# A nanobody against ferrous iron transport protein A

The target is ferrous iron transport protein A from the Terrabacteria group.

Target sequence: MILPIANTERDYVILEVAGTDKLRQYLASLGIIKGKSLRIMSQGKTGTIILVNETRLALNYDIAKLITIA

Starting nanobody, numbered sequentially rather than by an antibody scheme: QVQLVESGGGLAKPGGSLRLSCVATGTSVRIAAMGWYRQAPGKDRELVAEILINGSINYADSVKGRFTISRDDAKNAVYLQMSDLKSEDTAVYYCNILTTDRRGGIRVLLDYWGQGTRVTVSS

Folding the sequences together gives this model.
């Protein structure tokens, strides 16, 4: 499922990251790459807050929708 | 707040040169990924050149050997040097910067675009 529709307070494994090469590489540098885990801290109208690599990261919908998790 | 100001567009003849500038405020280009895109009338916006977060540089095949992207950390700016201009290069050119800002204990990933600068290449 895509990141913006997933339940909060849970851990997920990243299955796929879509988008341009620039965006995918930027996300990878923050720990958002296939096979890594993240935790969803909150979901809101303005985006998703995740915990990844011990850092809280806020992603707007246009970026968050590019991340597929299980 | 991040702002991007593009300049340097204008009218050029085939074979000519122009230098586009993108000056950023509110973030550092040193820690960002950045790029130049263009949109010709009736076409989709396309990548021209980019600097990735790891420092690697990519060019569209149509501009390789003619255009050079660069970064000036002291001026907090991104440049596109355009040489051997062709009529096909006529478009509005947009600067893009992908970066994070810190808001309290949260990093916010943000994708910023300039207003565009027009380049016209005609005889």
């Amino acid at each position: 499922m895509i990141l913006p529709i997933a339940n909060t307070e849970r851990d997920y494994v990243i299955l796929e990251v879509a988008g341009t090469d620039k965006l995918r590489q930027y996300l990878a540098s923050l720990g958002i790459i296939k096979g890594k885990s993240l935790r969803i801290m909150s979901q809101g109208k303005t985006g998703t807050i995740i915990l990844v690599n011990e850092t809280r990261l806020a992603l707007n919908y246009d970026i968050a929708k590019l991340i597929t998790i299980a | 707040q991040v702002q991007l100001v593009e300049s340097g567009g204008g009218l050029a003849k085939p074979g000519g040169s122009l230098r586009l500038s993108c000056v950023a405020t509110g973030t550092s280009v040193r820690i960002a990924a950045m790029g130049w895109y263009r949109q010709a009338p009736g076409k989709d916006r396309e990548l021209v050149a980019e600097i990735l977060i790891n420092g690697s540089i990519n060019y569209a095949d149509s501009v390789k050997g003619r255009f050079t992207i660069s970064r000036d950390d002291a001026k907090n700016a991104v440049y596109l040097q355009m040489s051997d201009l062709k009529s096909e290069d006529t478009a509005v050119y947009y600067c893009n910067i992908l970066t994070t800002d810190r808001r309290g204990g949260i990093r916010v990933l943000l994708d910023y675009w300039g207003q565009g600068t027009r380049v016209t290449v005609s005889s």

Every structure and every judgment about binding here comes from computation, not experiment.

## 1. L52F

The starting nanobody is the first baseline. In its CDR2, L52F enlarges a leucine that rests against target Lys22 and Gln25. The replacement is predicted to be neutral, so the baseline stays. Phe52 keeps those contacts and also reaches target Asp21, suggesting that a ring fits here but adds little.

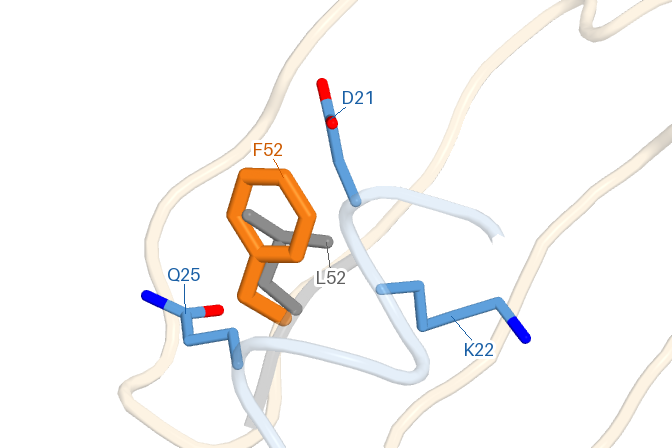
L52F beside target Asp21, Lys22 and Gln25, with the old side chain gray, the new one orange and target residues blue. In every panel, a dashed line is a polar contact in that particular model; the description keeps to bonds found in a majority of the models.

## 2. D101H

D101H replaces a CDR3 aspartate that has no consistent contact with the target. The variant ranks far lower, and its complex cannot be modelled reliably. Target contacts do not explain this, though Asp101 may help shape the loop.

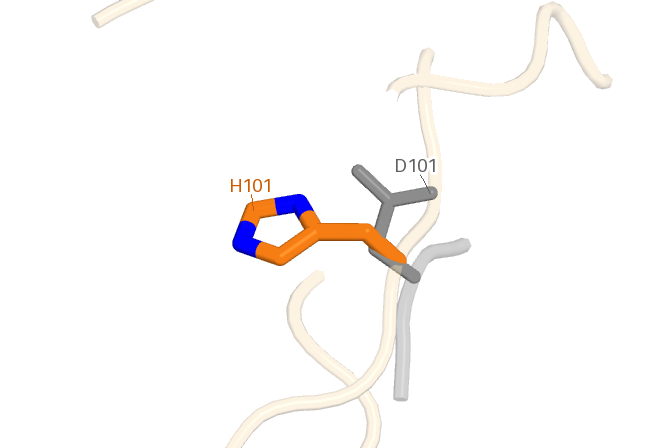
D101H, with no target residue near enough to be drawn.

## 3. T99Y

Thr99 in CDR3 only grazes target Tyr26, and T99Y gives it an aromatic ring. Predicted affinity decreases. No dependable binding geometry emerges, perhaps because the loop relies on threonine's compact, branched shape.

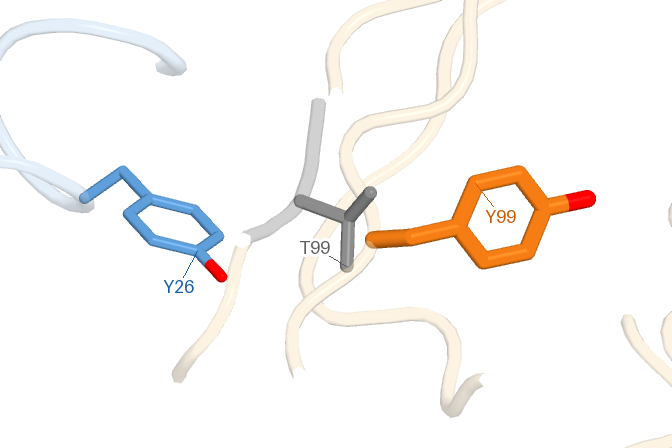
T99Y overlaid on the baseline pose, near target Tyr26.

## 4. L98V

L98V shortens a CDR3 leucine nestled against Lys22, Leu23 and Tyr26 on a target helix. This is predicted to be strongly deleterious, and the nanobody's placement becomes uncertain. Valine is still hydrophobic, but it probably cannot reach across the surface that leucine covers.

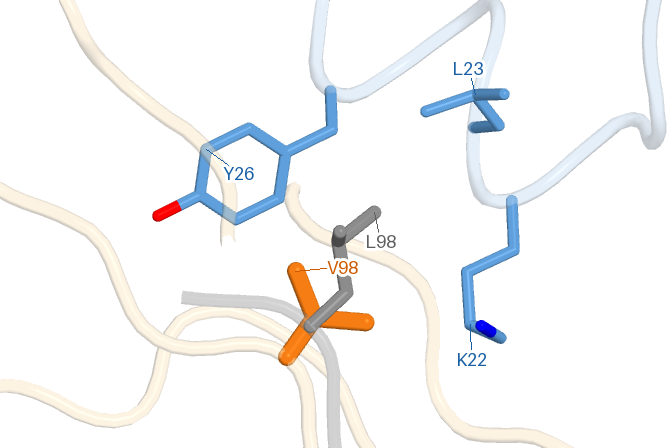
L98V overlaid on the baseline pose, with target Lys22, Leu23 and Tyr26.

## 5. T99A

T99A trims the binder threonine that brushes target Tyr26. The variant is a much poorer predicted binder, with no reliable arrangement on the target. Since both tyrosine and alanine do worse, threonine's hydroxyl or its branching next to the backbone may support the conformation of CDR3.

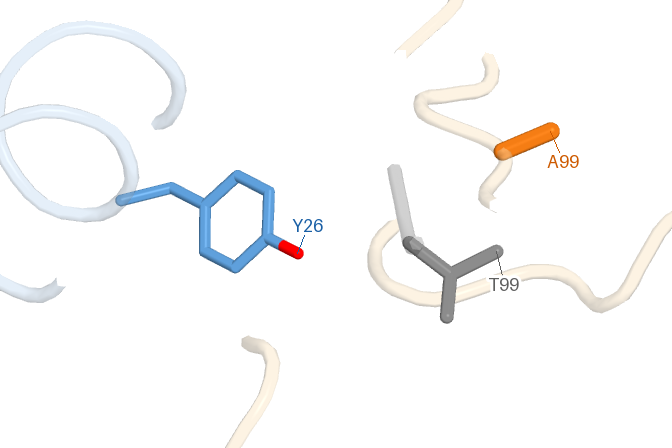
T99A beside target Tyr26.

## 6. A32S

In CDR1, A32S adds a hydroxyl to an alanine in marginal contact with target Tyr26. The variant ranks higher and becomes the baseline.

Ser32 itself still only skims Tyr26. However, the backbone of binder Ile31 now hydrogen-bonds to that tyrosine, and binder Glu50 no longer lies close to the similarly negative target Asp21. The benefit may therefore be indirect, arising from a small adjustment in how the loops sit.

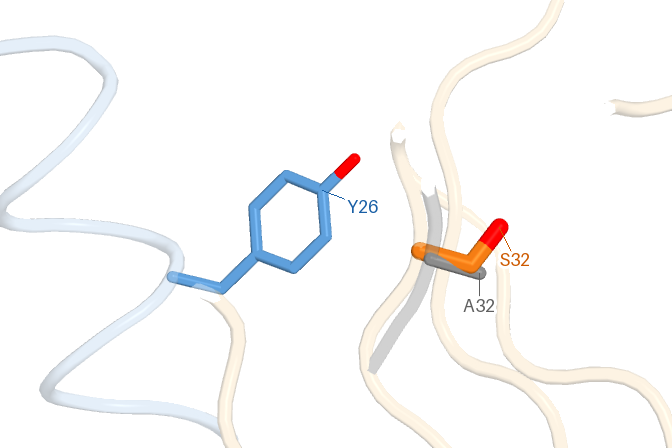
A32S beside target Tyr26.

## 7. A33E

Ala33 in CDR1 lies against target Lys22 and Tyr26, and A33E makes it longer and negatively charged. The replacement is predicted to destabilize the complex severely, leaving no trustworthy pose. Although glutamate can pair with lysine, there is probably too little room here to accommodate it.

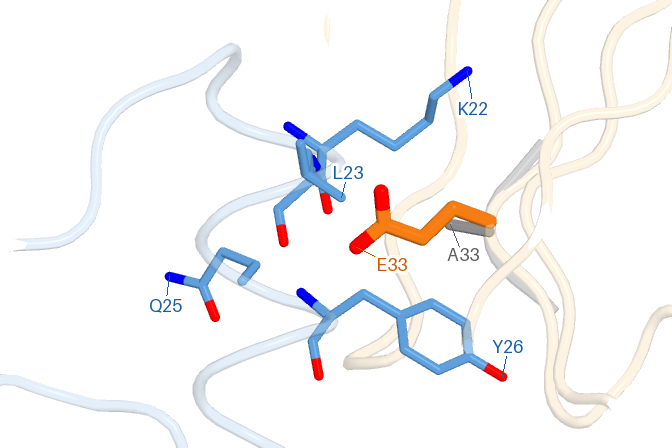
A33E overlaid on the baseline pose, among target Lys22, Leu23, Gln25 and Tyr26.

## 8. L109V

L109V shortens a CDR3 leucine that contacts target Tyr26, Leu27, Leu59 and Ile63 while its backbone hydrogen-bonds to that of target Ala58. The result is a poorer predicted binder.

Val109 keeps the backbone bond but loses Leu27. Binder Ile106 and Arg107 gain contacts with target Ala58 and Leu57, respectively. Meanwhile, target Tyr26 loses its hydrogen bond to binder Ile31 and its contact with binder Ala33, and binder Ile53 leaves target Gln25. Leucine's length seems to help the nanobody engage helix and strand together.

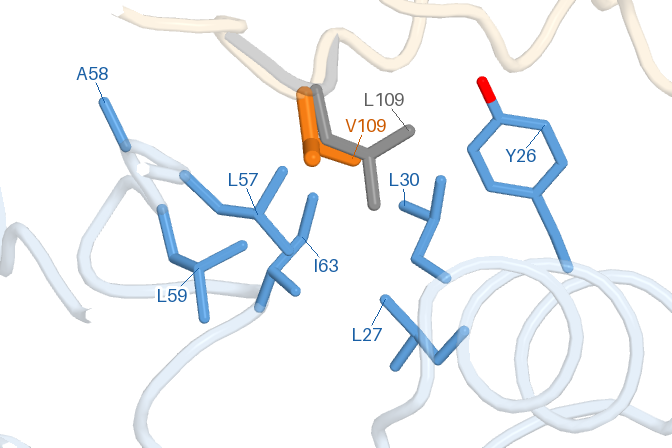
L109V with nearby target residues, including Tyr26, Leu27, Ala58, Leu59 and Ile63.

## 9. L98F

L98F enlarges the binder leucine that meets target Lys22, Leu23 and Tyr26. Predicted affinity decreases sharply. Phe98 retains these partners and adds target Ile63, but binder Ala33 loses Tyr26 and binder Leu109 loses target Leu27. The ring probably displaces its neighbours. Taken with L98V, this suggests a space closely fitted to leucine.

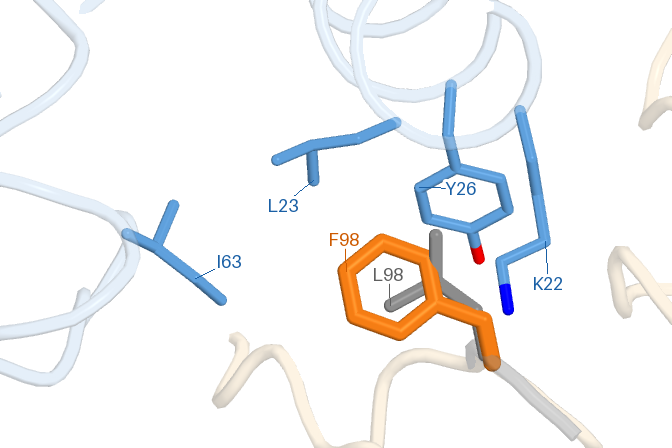
L98F among target Lys22, Leu23, Tyr26 and Ile63.

## 10. I106F

Ile106 in CDR3 leans on Arg56 of a target strand, and I106F makes it aromatic. This variant ranks far below the baseline and has no well-defined bound position. The ring may be too bulky, and it also gives up the beta-branching that tends to favor an extended backbone.

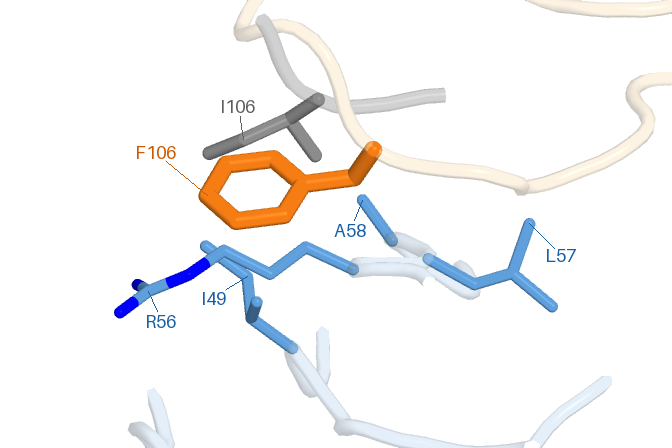
I106F overlaid on the baseline pose, with target Ile49, Arg56, Leu57 and Ala58.

## 11. V108L

V108L lengthens a CDR3 valine in contact with target Ala58. The replacement is predicted to be deleterious. Despite being larger, Leu108 makes only glancing contact with Ala58. Valine may better suit this strand-like stretch, where the flanking residues pair with the target's backbone.

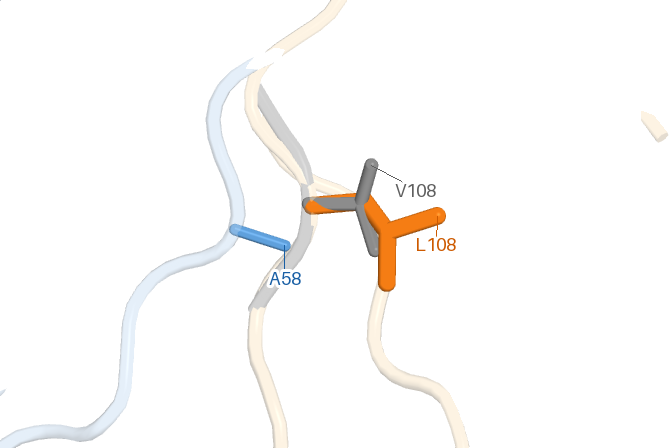
V108L beside target Ala58.

## 12. L52V

L52V shortens binder Leu52, which in the current baseline rests against target Lys22. Predicted affinity decreases greatly, and no convincing complex is found. Given that phenylalanine is tolerated, this position appears to need more reach than valine offers.

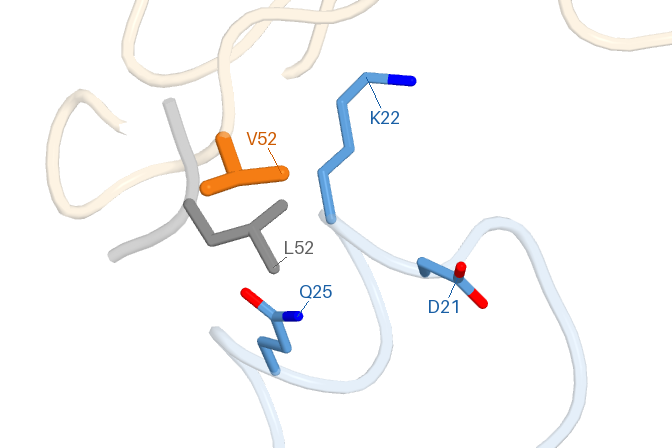
L52V near target Asp21, Lys22 and Gln25.

## 13. I106V

I106V removes a carbon from the binder isoleucine next to target Arg56. The ranking is essentially unchanged, and the baseline keeps isoleucine. Val106 touches both Arg56 and target Ala58. The contrast with phenylalanine suggests that a compact, beta-branched shape matters more than exact length.

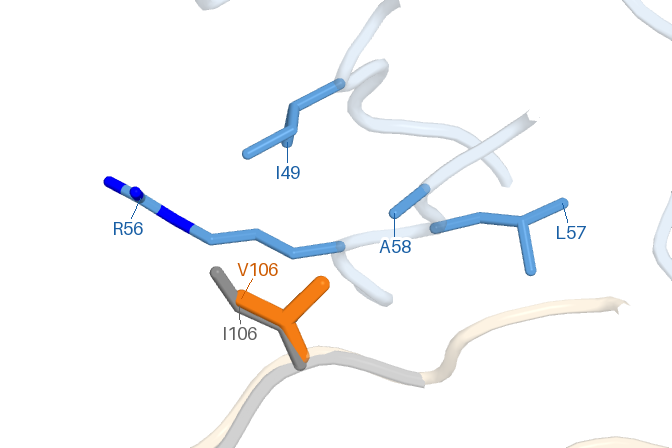
I106V with target Ile49, Arg56, Leu57 and Ala58.

## 14. T100F

Thr100 in CDR3 sits against target Tyr26 and also forms a backbone hydrogen bond with it. T100F introduces a large hydrophobic ring. It is predicted to destabilize the complex greatly, and the binding mode is left unresolved. Crowding around Tyr26 is a plausible cause.

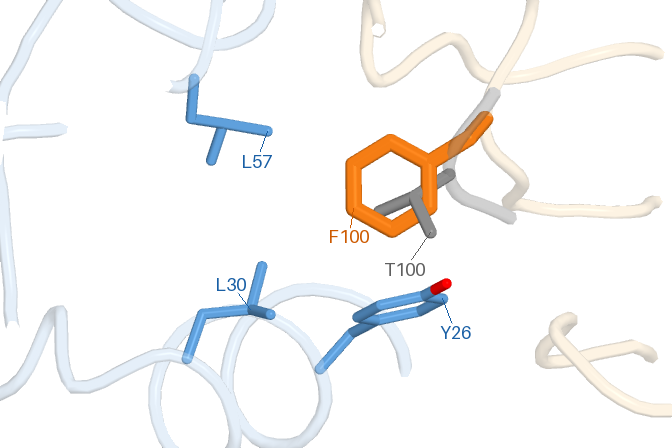
T100F near target Tyr26, Leu30 and Leu57.

## 15. R107L

R107L removes the charge from a CDR3 residue that contacts target Thr55 and pairs, backbone to backbone, with target Arg56 and Ala58. Predicted affinity increases, and R107L joins A32S in the baseline.

Leu107 preserves those interactions and adds contact with target Leu57, while binder Ile106 gains target Ala58. Binder Glu50 again approaches target Asp21, a potentially repulsive pairing. Leucine likely suits the nonpolar surface at Leu57, and removing a positive charge near Arg56 may also help.

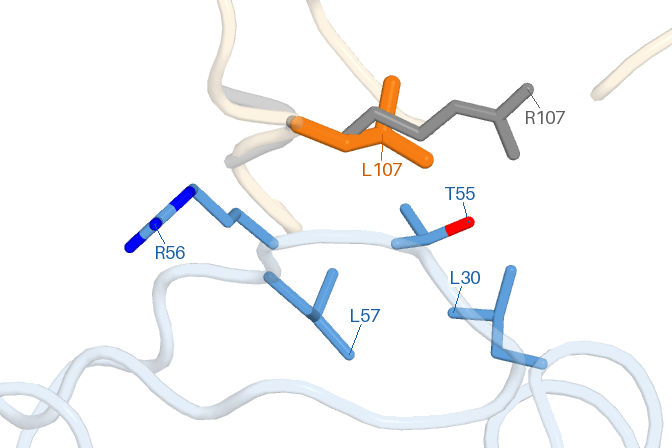
R107L with target Leu30, Thr55, Arg56 and Leu57.

## 16. A33L

A33L puts a larger nonpolar side chain where binder Ala33 meets target Lys22 and Tyr26. The variant is a far poorer predicted binder and cannot be placed with confidence. Because leucine and glutamate fare alike, size is a likelier obstacle than charge.

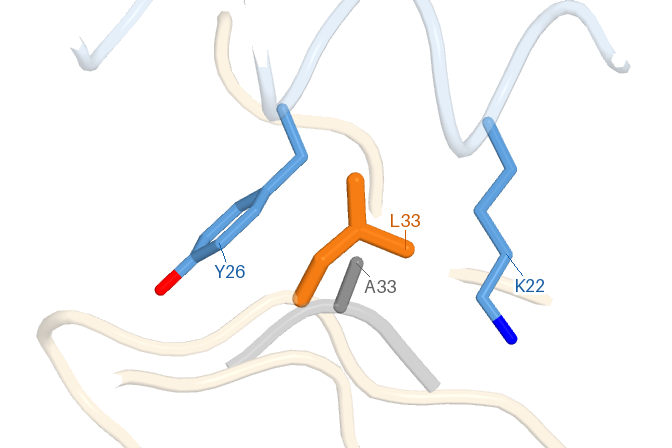
A33L beside target Lys22 and Tyr26.

## 17. M34L

Met34 in CDR1 has only faint contact with target Lys22, and M34L swaps its flexible chain for a branched one. The variant ranks lower. Leu34 touches Lys22 just as lightly, so the contacts offer no explanation. Altered packing within the nanobody is one possibility.

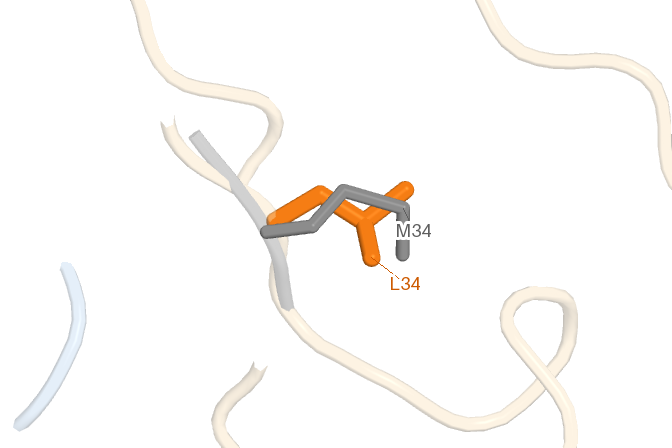
M34L, with no target residue within drawing distance.

## 18. T100V

T100V exchanges a hydroxyl for a methyl group on binder Thr100, which lies against target Tyr26. The replacement is predicted to be beneficial and is carried into the baseline.

Val100 still meets Tyr26, whereas binder Ala33, Leu107 and Val108 lose their respective contacts with target Tyr26, Leu57 and Ala58. These losses do not account for the gain. Valine may simply present a less polar face to the tyrosine ring without the bulk of phenylalanine.

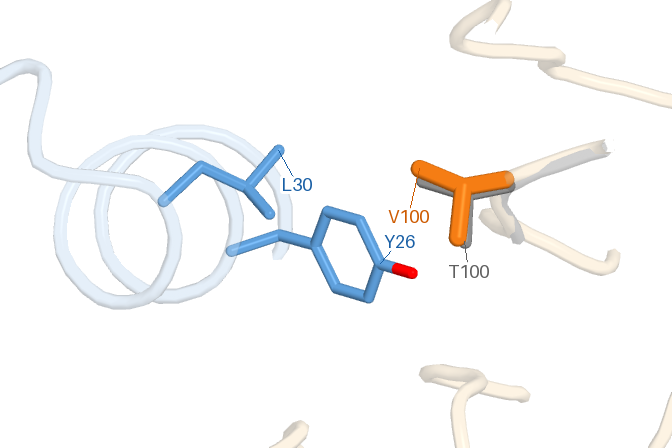
T100V beside target Tyr26 and Leu30.

## The final design and what the target wants

The best design overall combines A32S, R107L and T100V. It ranks far higher than the starting nanobody, and its interface is modelled with confidence.

Final sequence: QVQLVESGGGLAKPGGSLRLSCVATGTSVRISAMGWYRQAPGKDRELVAEILINGSINYADSVKGRFTISRDDAKNAVYLQMSDLKSEDTAVYYCNILTVDRRGGILVLLDYWGQGTRVTVSS

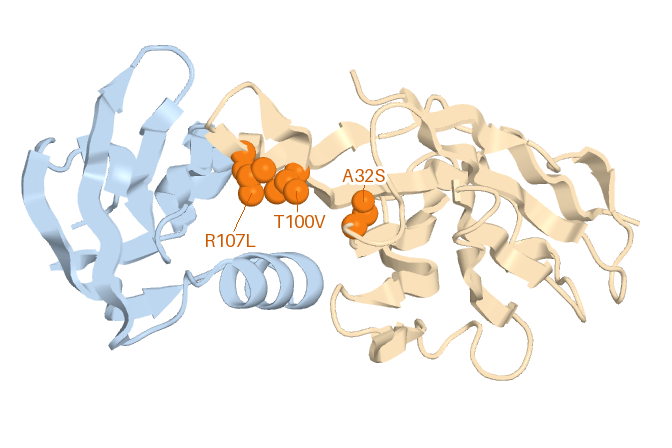
The whole final complex, with the target pale blue, the binder pale orange and the side chains from A32S, R107L and T100V as orange spheres.

The predictions favor a binder that holds both the target helix carrying Lys22 and Tyr26 and the target strand from Thr55 to Leu59. At the helix, binder Tyr37 and Asn96 hydrogen-bond to Lys22, the backbone of binder Ile31 bonds to Tyr26, and binder Ile53 covers target Gln25, Tyr26 and Ser29. Side-chain size appears critical in this region. The preferred binder residues are serine at 32, a small alanine at 33, leucine or phenylalanine at 52, leucine at 98 and a compact, nonpolar valine at 100.

Along the strand, binder positions 107 and 109 supply backbone hydrogen bonds. Leucine is favored at both, with Leu109 bridging target Tyr26, Leu59 and Ile63. The adjacent binder positions do best with beta-branched side chains: isoleucine or valine at 106 and valine at 108.

The predictions argue against enlarging binder position 33, placing phenylalanine at 98, 100 or 106, and shortening the leucines at 52, 98 or 109. They also favor keeping binder Met34, Thr99 and Asp101, which have little or no contact with the target yet lose predicted affinity with every replacement tried.